Designing a nanobody against a DUF465 domain-containing protein

The target, from Oecophyllibacter saccharovorans: MTDEKALRHLASELSTLSKDFNHLRNKALEEHHAERTPQAGAFEVESETLDEAINQLEQIENERKAGPLSAESEKKVTLLHKLVTDMKGKLPVDRK

The starting nanobody: QVKLQESGGGLVQPGESLTLSCAVSVRIDKLNLLGWYRQAPGKQREMVASIRRRGLIEYLDSVKGRFTVSRDNTKNTVKLQMNSLKPEDTAIYYCNALKISLDGPEQYWGQGTQVTVSS

This is the structural model for those sequences.
């Protein structure tokens, strides 16, 4: 089933996405304050969702160090992979 | 599943204060984000104030220092204290909650309460 190498890769992907969405959130706040046009609150949901995902993956990583993942945790890993895909699709096209 | 009900809106004069309250149907210490948005006629809805589960609070710059968001985990309520109100604060104010599961984020909105600051 899921090994530690796969979990580290997933953690790297979530960390990259979290940094990306935190930067977008901060930029949107700065541009709103300067009366440029992203709305205040842009990317708050994405940023918070990624923070929660990282927290849950840390718990799963700790479980894996103690042995094979439970079926419940394997389901969560599958959902985290889907979340990564969904979040990548939410990145602006002009932004890398 | 999560129901939000705002109260406390009304008509006030510039410089006056209002307190908005939001009753939440579930334990609010289980919600990942709580906050207030507003929408004026012809404008996009904008975040006014938010509280993350871990306590980080953010404000729209134009209300910073005038508005204060707080939560009461015992009463399952979120409040927005609005001081020094200006005509520009006129809007429908919405309570918002985010509950995150790995199936995805679930965002909940109240019906809104009108705040009108006379010009």

The site we are looking at is mostly helical. It takes in the target's R25, N26 and L29, a loop around A40 and G41, an acid-rich stretch from E44 to Q56, and K76, L79 and L80 farther along the chain. Every structure and binding effect here comes from prediction, and none from measurement. Mutations are always in the nanobody, and numbering runs sequentially along each chain, with no antibody scheme. Our starting design has no reliable placement on the target, and each step builds on the best design so far.

Step 1. Taken alone, the I100→L + D103→S variant may well bind less tightly than the starting design. Both mutations are in CDR3, one reshaping a hydrophobic side chain and the other removing a negative charge. The model cannot place the nanobody reliably before or after, so we have no contacts to explain the decline.

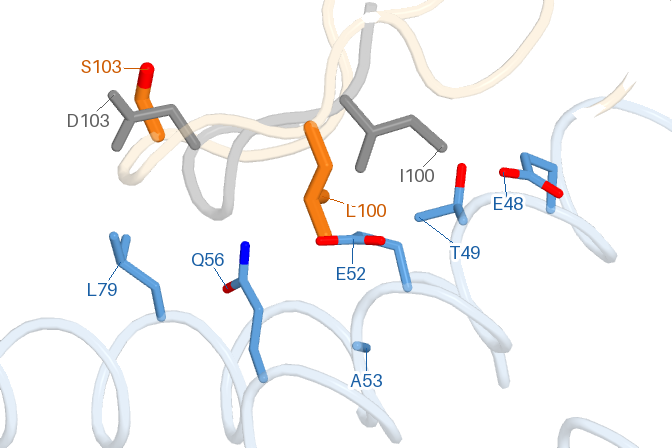
I100→L + D103→S near the target's E48, T49, E52 and L79, with old side chains in gray, new ones in orange and target residues in blue. Throughout, dashed lines are the polar contacts of just the one model drawn; only those that persist from model to model count as bonds in the text.

Step 2. For E58→V + D103→P, the predicted affinity comes out about even with the starting design. Two acids give way to nonpolar residues. V58, in CDR2, finds no consistent partner, while P103 just grazes the target's L79 and L83. We stay with the starting design.

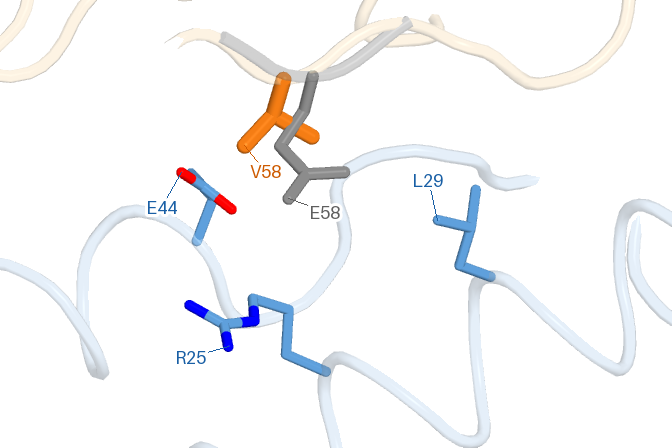
E58→V, shown with the target's R25, L29 and E44.

Step 3. L56→I + E58→V + S101→T + D103→P is predicted to be strongly favorable. Where there was no dependable pose, V58 now rests against the target's L29 and P103 against its L79, each a nonpolar residue meeting a leucine. Yet all that separates this from step 2 is I56 in CDR2 and T101 in CDR3, and neither holds a lasting contact. One or both may help indirectly, perhaps by shaping the loops. We carry all four mutations forward.

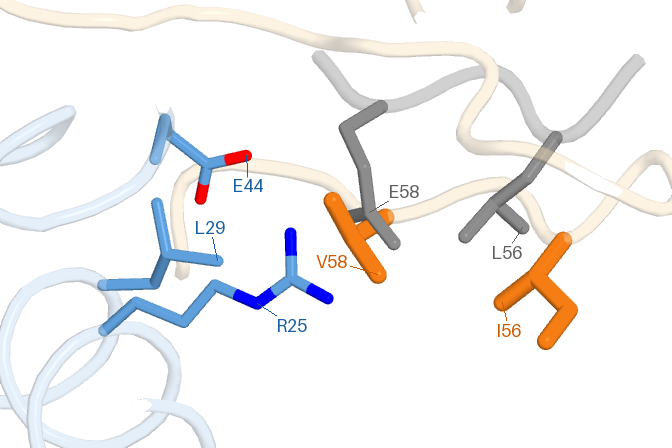
E58→V and L56→I, shown with the target's R25, L29 and E44.

Step 4. If V58→E + I100→A + P105→R + Q107→D is tested, we expect it far behind the best design so far. Before, V58 lay on the target's L29, I100 on its E48, T49 and E52, and P105 on its V45, which Q107 also brushed. Now the pose is uncertain. Shrinking I100 and putting charges beside nonpolar residues could each hurt, but this step cannot separate them.

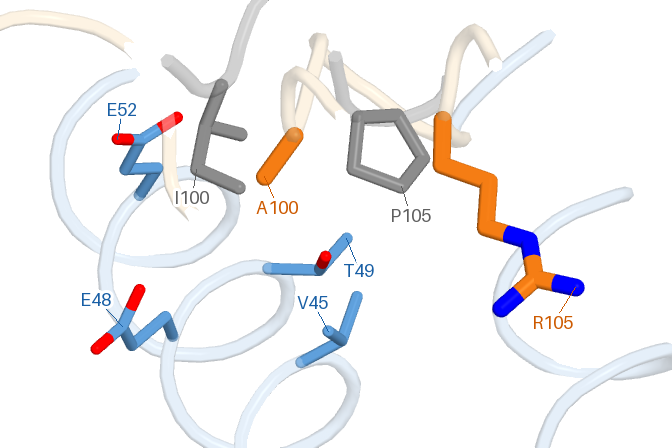
I100→A and P105→R, shown with the target's V45, E48, T49 and E52.

Step 5. The L98→M + I100→S variant may well bind much less tightly than the best design so far. In CDR3, M98 keeps the target's E48 but loses V45, and S100 keeps E52 but loses E48 and T49. The nanobody's L102 also moves off the target's A53 toward K76 and L79. The likely cost is thinner hydrophobic cover over the central helix.

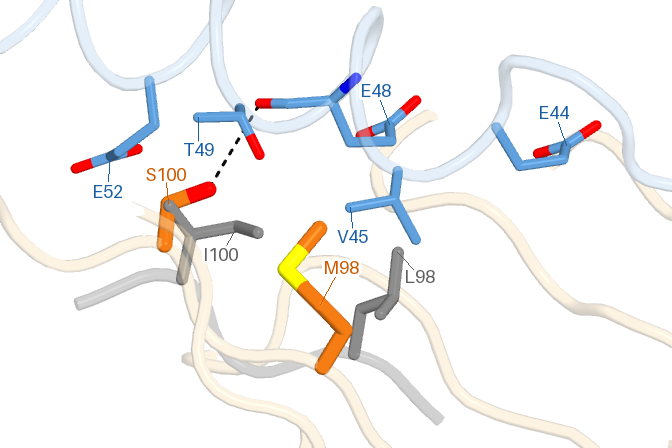
I100→S and L98→M, shown with the target's V45, E48, T49 and E52.

Step 6. With R52→H + R53→H + P105→H + Q107→W, the computed affinity comes out about even. In CDR2, R52 had a salt bridge to the target's E44 and a hydrogen bond to N26, but lay against the like-charged R25. H52 stays against R25 and hydrogen-bonds to E48 instead. H53 turns a faint contact into a backbone hydrogen bond to E48 and packing on D51, while H105 and W107 both lean on the target's V45. Elsewhere, the nanobody's M47 loses its backbone bond to the target's A40. Gains and losses seem to cancel, and we keep the step 3 design.

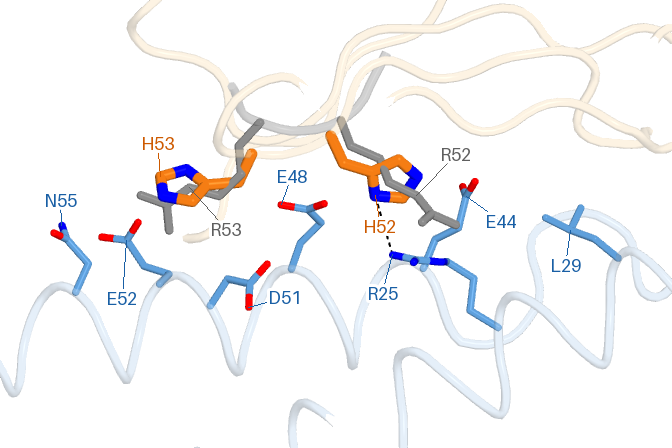
R52→H and R53→H, shown with the target's R25, E44, E48 and D51.

Step 7. S50→T + R52→E is strongly unfavorable in the prediction, and the pose becomes unreliable. You might expect a glutamate to suit the target's R25. But R52 was paired with the target's E44, so reversing the charge plausibly turns attraction into repulsion. T50 also adds bulk where S50 only skimmed E44, and may share the blame.

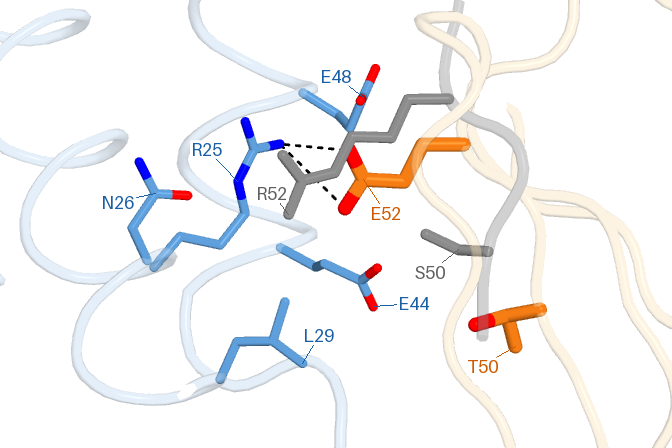
R52→E and S50→T, shown with the target's R25, N26 and E44.

Step 8. N32→S + S50→G + R53→F + L102→Y should, by prediction, come out far behind the best design so far. S32, in CDR1, gains a hydrogen bond to the target's E48, as does the backbone of F53, and G50 gives up a faint contact with E44. Y102 keeps the leucine's contacts with the target's A53 and Q56 and reaches on to L79, L80 and L83. Meanwhile, framework residues Y37 and M47 lose their packing on the target's G41 and A40. That loss may matter, but the richer contacts at the mutated sites do not explain so large a fall.

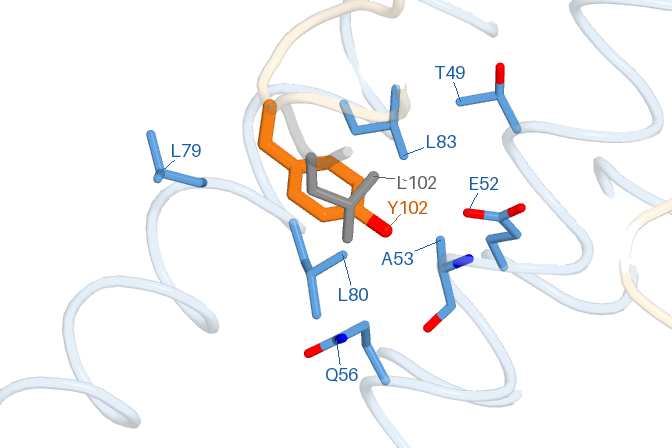
L102→Y, shown with the target's A53, Q56, L79, L80 and L83.

Step 9. The N32→F + L33→Y + L98→K + P105→W variant may well bind far more weakly. F32 settles against the target's E48 and W105 against its V45, but the pose shifts. Y33 loses the leucine's hold on the target's E44 and E48, K98 loses V45 and E48, and the nanobody's M47 loses its backbone bond to the target's A40. Even beside acids, a lysine seems a poor substitute for close nonpolar packing, though it is not tested alone.

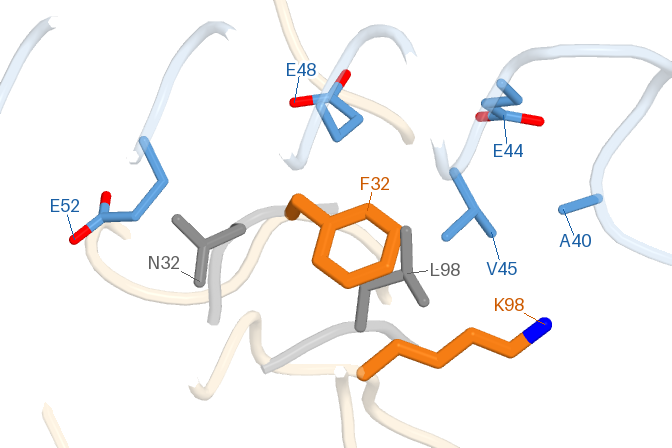
L98→K and N32→F, shown with the target's E44, V45, E48 and E52.

Step 10. The predicted affinity of the R53→D variant comes out far behind, with no trustworthy pose. R53 only lightly touched the target's E48, D51 and E52, but all of those are acids. An aspartate here probably meets repulsion, which would explain how a lightly engaged position can matter so much.

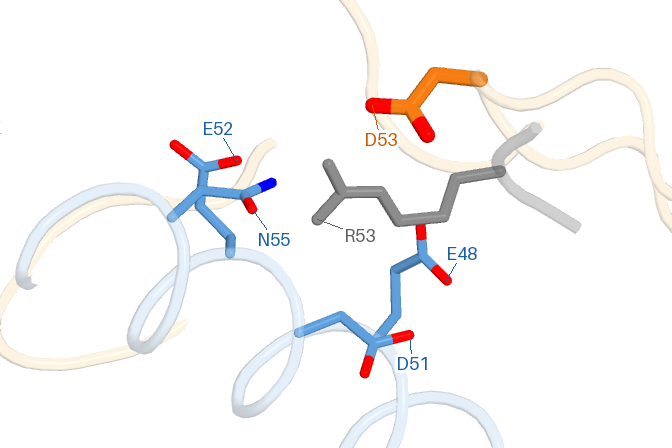
R53→D, shown with the target's E48, D51 and E52.

Step 11. V58→E, on its own, is computed to be strongly unfavorable. Restoring the original glutamate removes the valine from the target's L29, and the model can no longer settle on a pose. A charge probably sits badly against that leucine. So V58 matters in this design, even though it brought no gain alongside P103 in step 2.

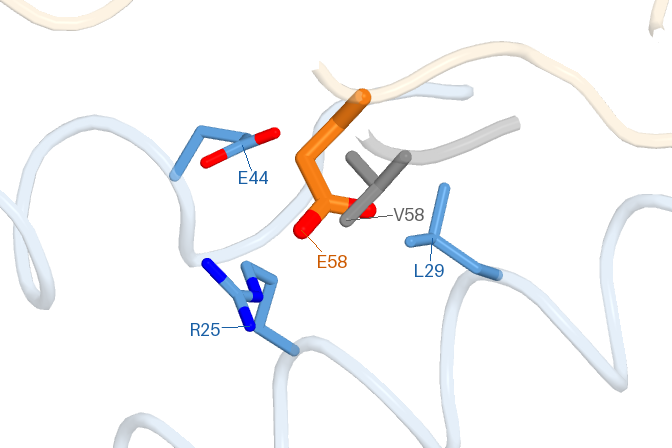
V58→E, shown with the target's R25, L29 and E44.

Step 12. If L33→N + S50→R + L102→V + P103→L is tested, we expect it far behind the best design so far. L33 had covered the target's E44 and E48, L102 its A53 and Q56, and P103 its L79. All of these change, and a long arginine replaces the small serine beside the target's E44. No dependable pose remains, and we cannot single out a cause.

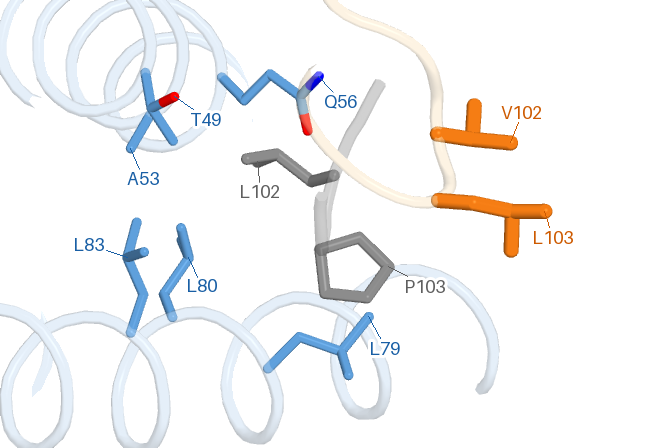
L102→V and P103→L, with the variant laid onto the earlier design's pose, near the target's A53, Q56 and L79.

Step 13. Taken alone, the I100→G variant may well bind much less tightly. Glycine removes the side chain that lay across the target's E48, T49 and E52, and makes the loop more flexible. The pose is no longer reliable. This fits the alanine and serine variants, and suggests that the position needs bulk to cover the threonine and the carbon stems of the glutamates.

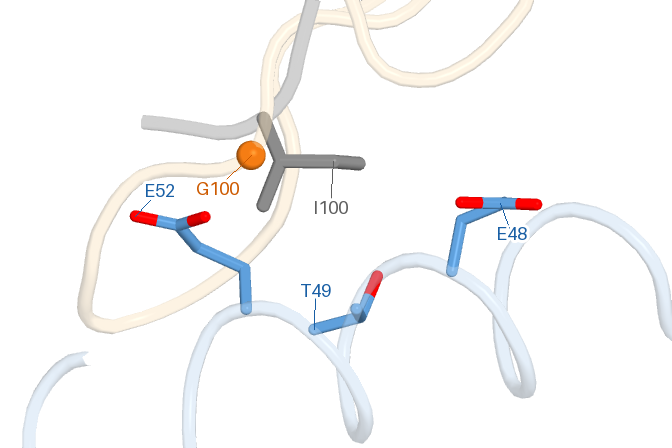
I100→G, shown with the target's E48, T49 and E52.

Step 14. With P105→V, the predicted affinity comes out ahead. The proline sat against the target's V45, whereas the valine only brushes V45 and T49. The gains appear elsewhere: the nanobody's L102 adds packing on the target's E52 and a backbone hydrogen bond to K76, and framework residue D61 bonds to the backbone of the target's E31. Releasing the proline's constraint may let CDR3 seat better. This becomes the best design so far.

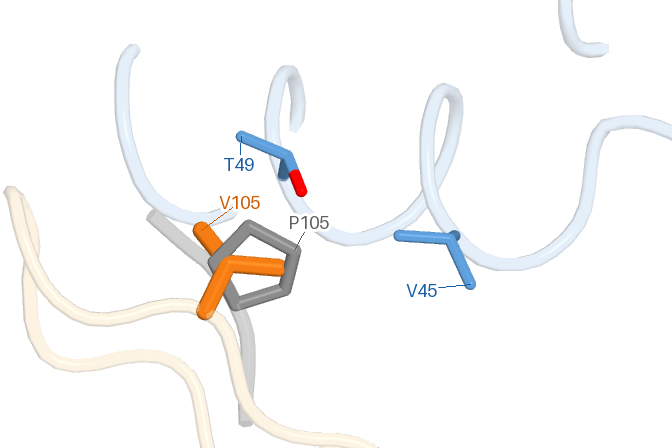
P105→V, shown with the target's V45 and T49.

Step 15. L98→I is predicted to be strongly unfavorable. Leucine lay against the target's V45 and E48, while isoleucine, the same size but branched nearer the backbone, scarcely reaches V45. The nanobody's R52 turns from the target's R25 toward S47 and E48, and Y37 and M47 lose their packing on the target's G41 and A40. Shape seems to count here as well as hydrophobicity.

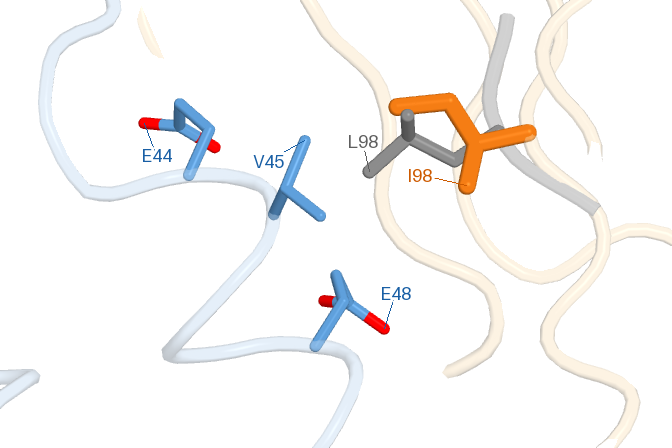
L98→I, shown with the target's E44, V45 and E48.

Step 16. S50→G + R53→S should, by prediction, come out ahead of the best design so far. In that design, R53 lies against the target's D51 and forms a salt bridge with E52. S53 trades these for hydrogen bonds to E48 and D51, including one from its backbone to E48, while G50 drops a slight contact with E44. A small neutral donor may suit these acids well, though the two mutations are not separated. We carry both forward.

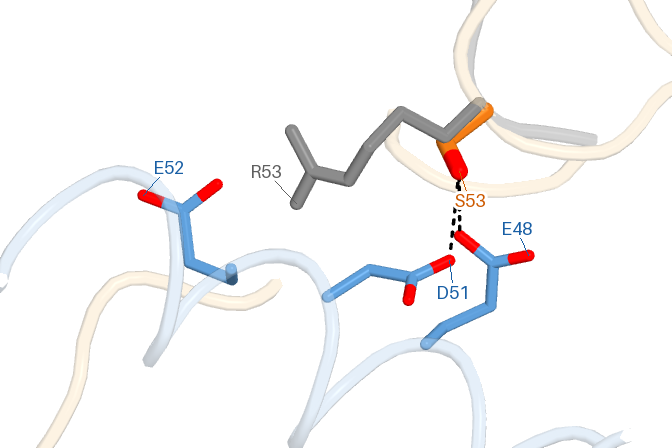
R53→S, shown with the target's E48, D51 and E52.

Step 17. The P103→V variant may well bind far less tightly. Valine meets the target's L79 just as proline did, and the neighboring L102 even gains packing on the target's K76 and L80. But the nanobody's Y37 loses the target's G41, and L60 and D61 lose their hold on its L29. The proline may set a loop shape that lets both ends of the interface engage together.

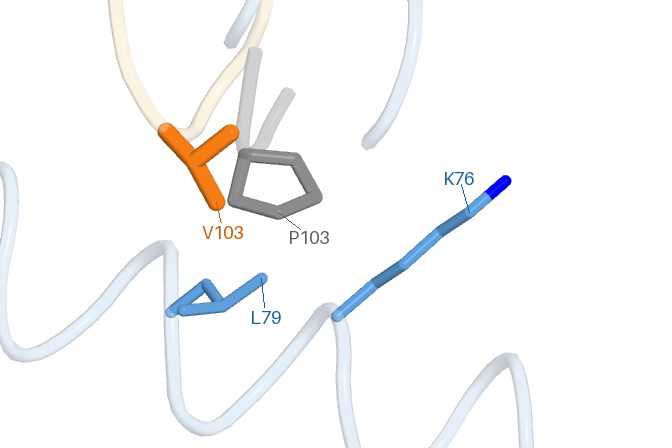
P103→V, shown with the target's K76 and L79.

The best design overall is the one from step 16, carrying S50→G + R53→S + L56→I + E58→V + S101→T + D103→P + P105→V. It has a confidently modelled interface and is predicted to bind far better than the start.

Its sequence: QVKLQESGGGLVQPGESLTLSCAVSVRIDKLNLLGWYRQAPGKQREMVAGIRSRGIIVYLDSVKGRFTVSRDNTKNTVKLQMNSLKPEDTAIYYCNALKITLPGVEQYWGQGTQVTVSS

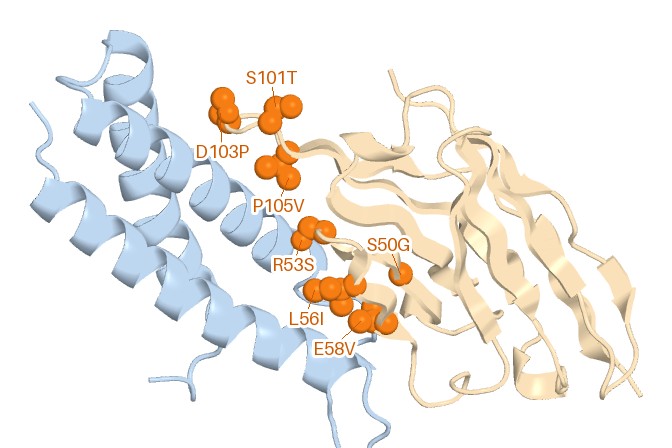
The whole final complex, with the target in pale blue, the nanobody in pale orange and side chains that differ from the start as orange spheres.

So what does this target want? Along its central helix, the predictions favor well-fitted hydrophobic side chains, despite all the acids: the nanobody's L98 on the target's V45 and E48, and I100 across E48, T49 and E52. L33 and L102 extend that cover, though neither is mutated alone. At the edges, they favor V58 on the target's L29 and P103 on its L79, with valine preferred to proline at nanobody position 105. The framework contributes too, with Y37 and M47 on the target's A40–G41 loop, and L60 and D61 around its L29.

In CDR2, the predictions favor hydrogen-bond donors facing the target's acids: R52 toward E44, and S53, accompanied by G50, toward E48 and D51. They argue against acids at nanobody positions 53 and 58, and probably 52, against shrinking I100, and against even modest swaps such as isoleucine at 98 or valine at 103. New local contacts count for little in these predictions when the framework loses its grip.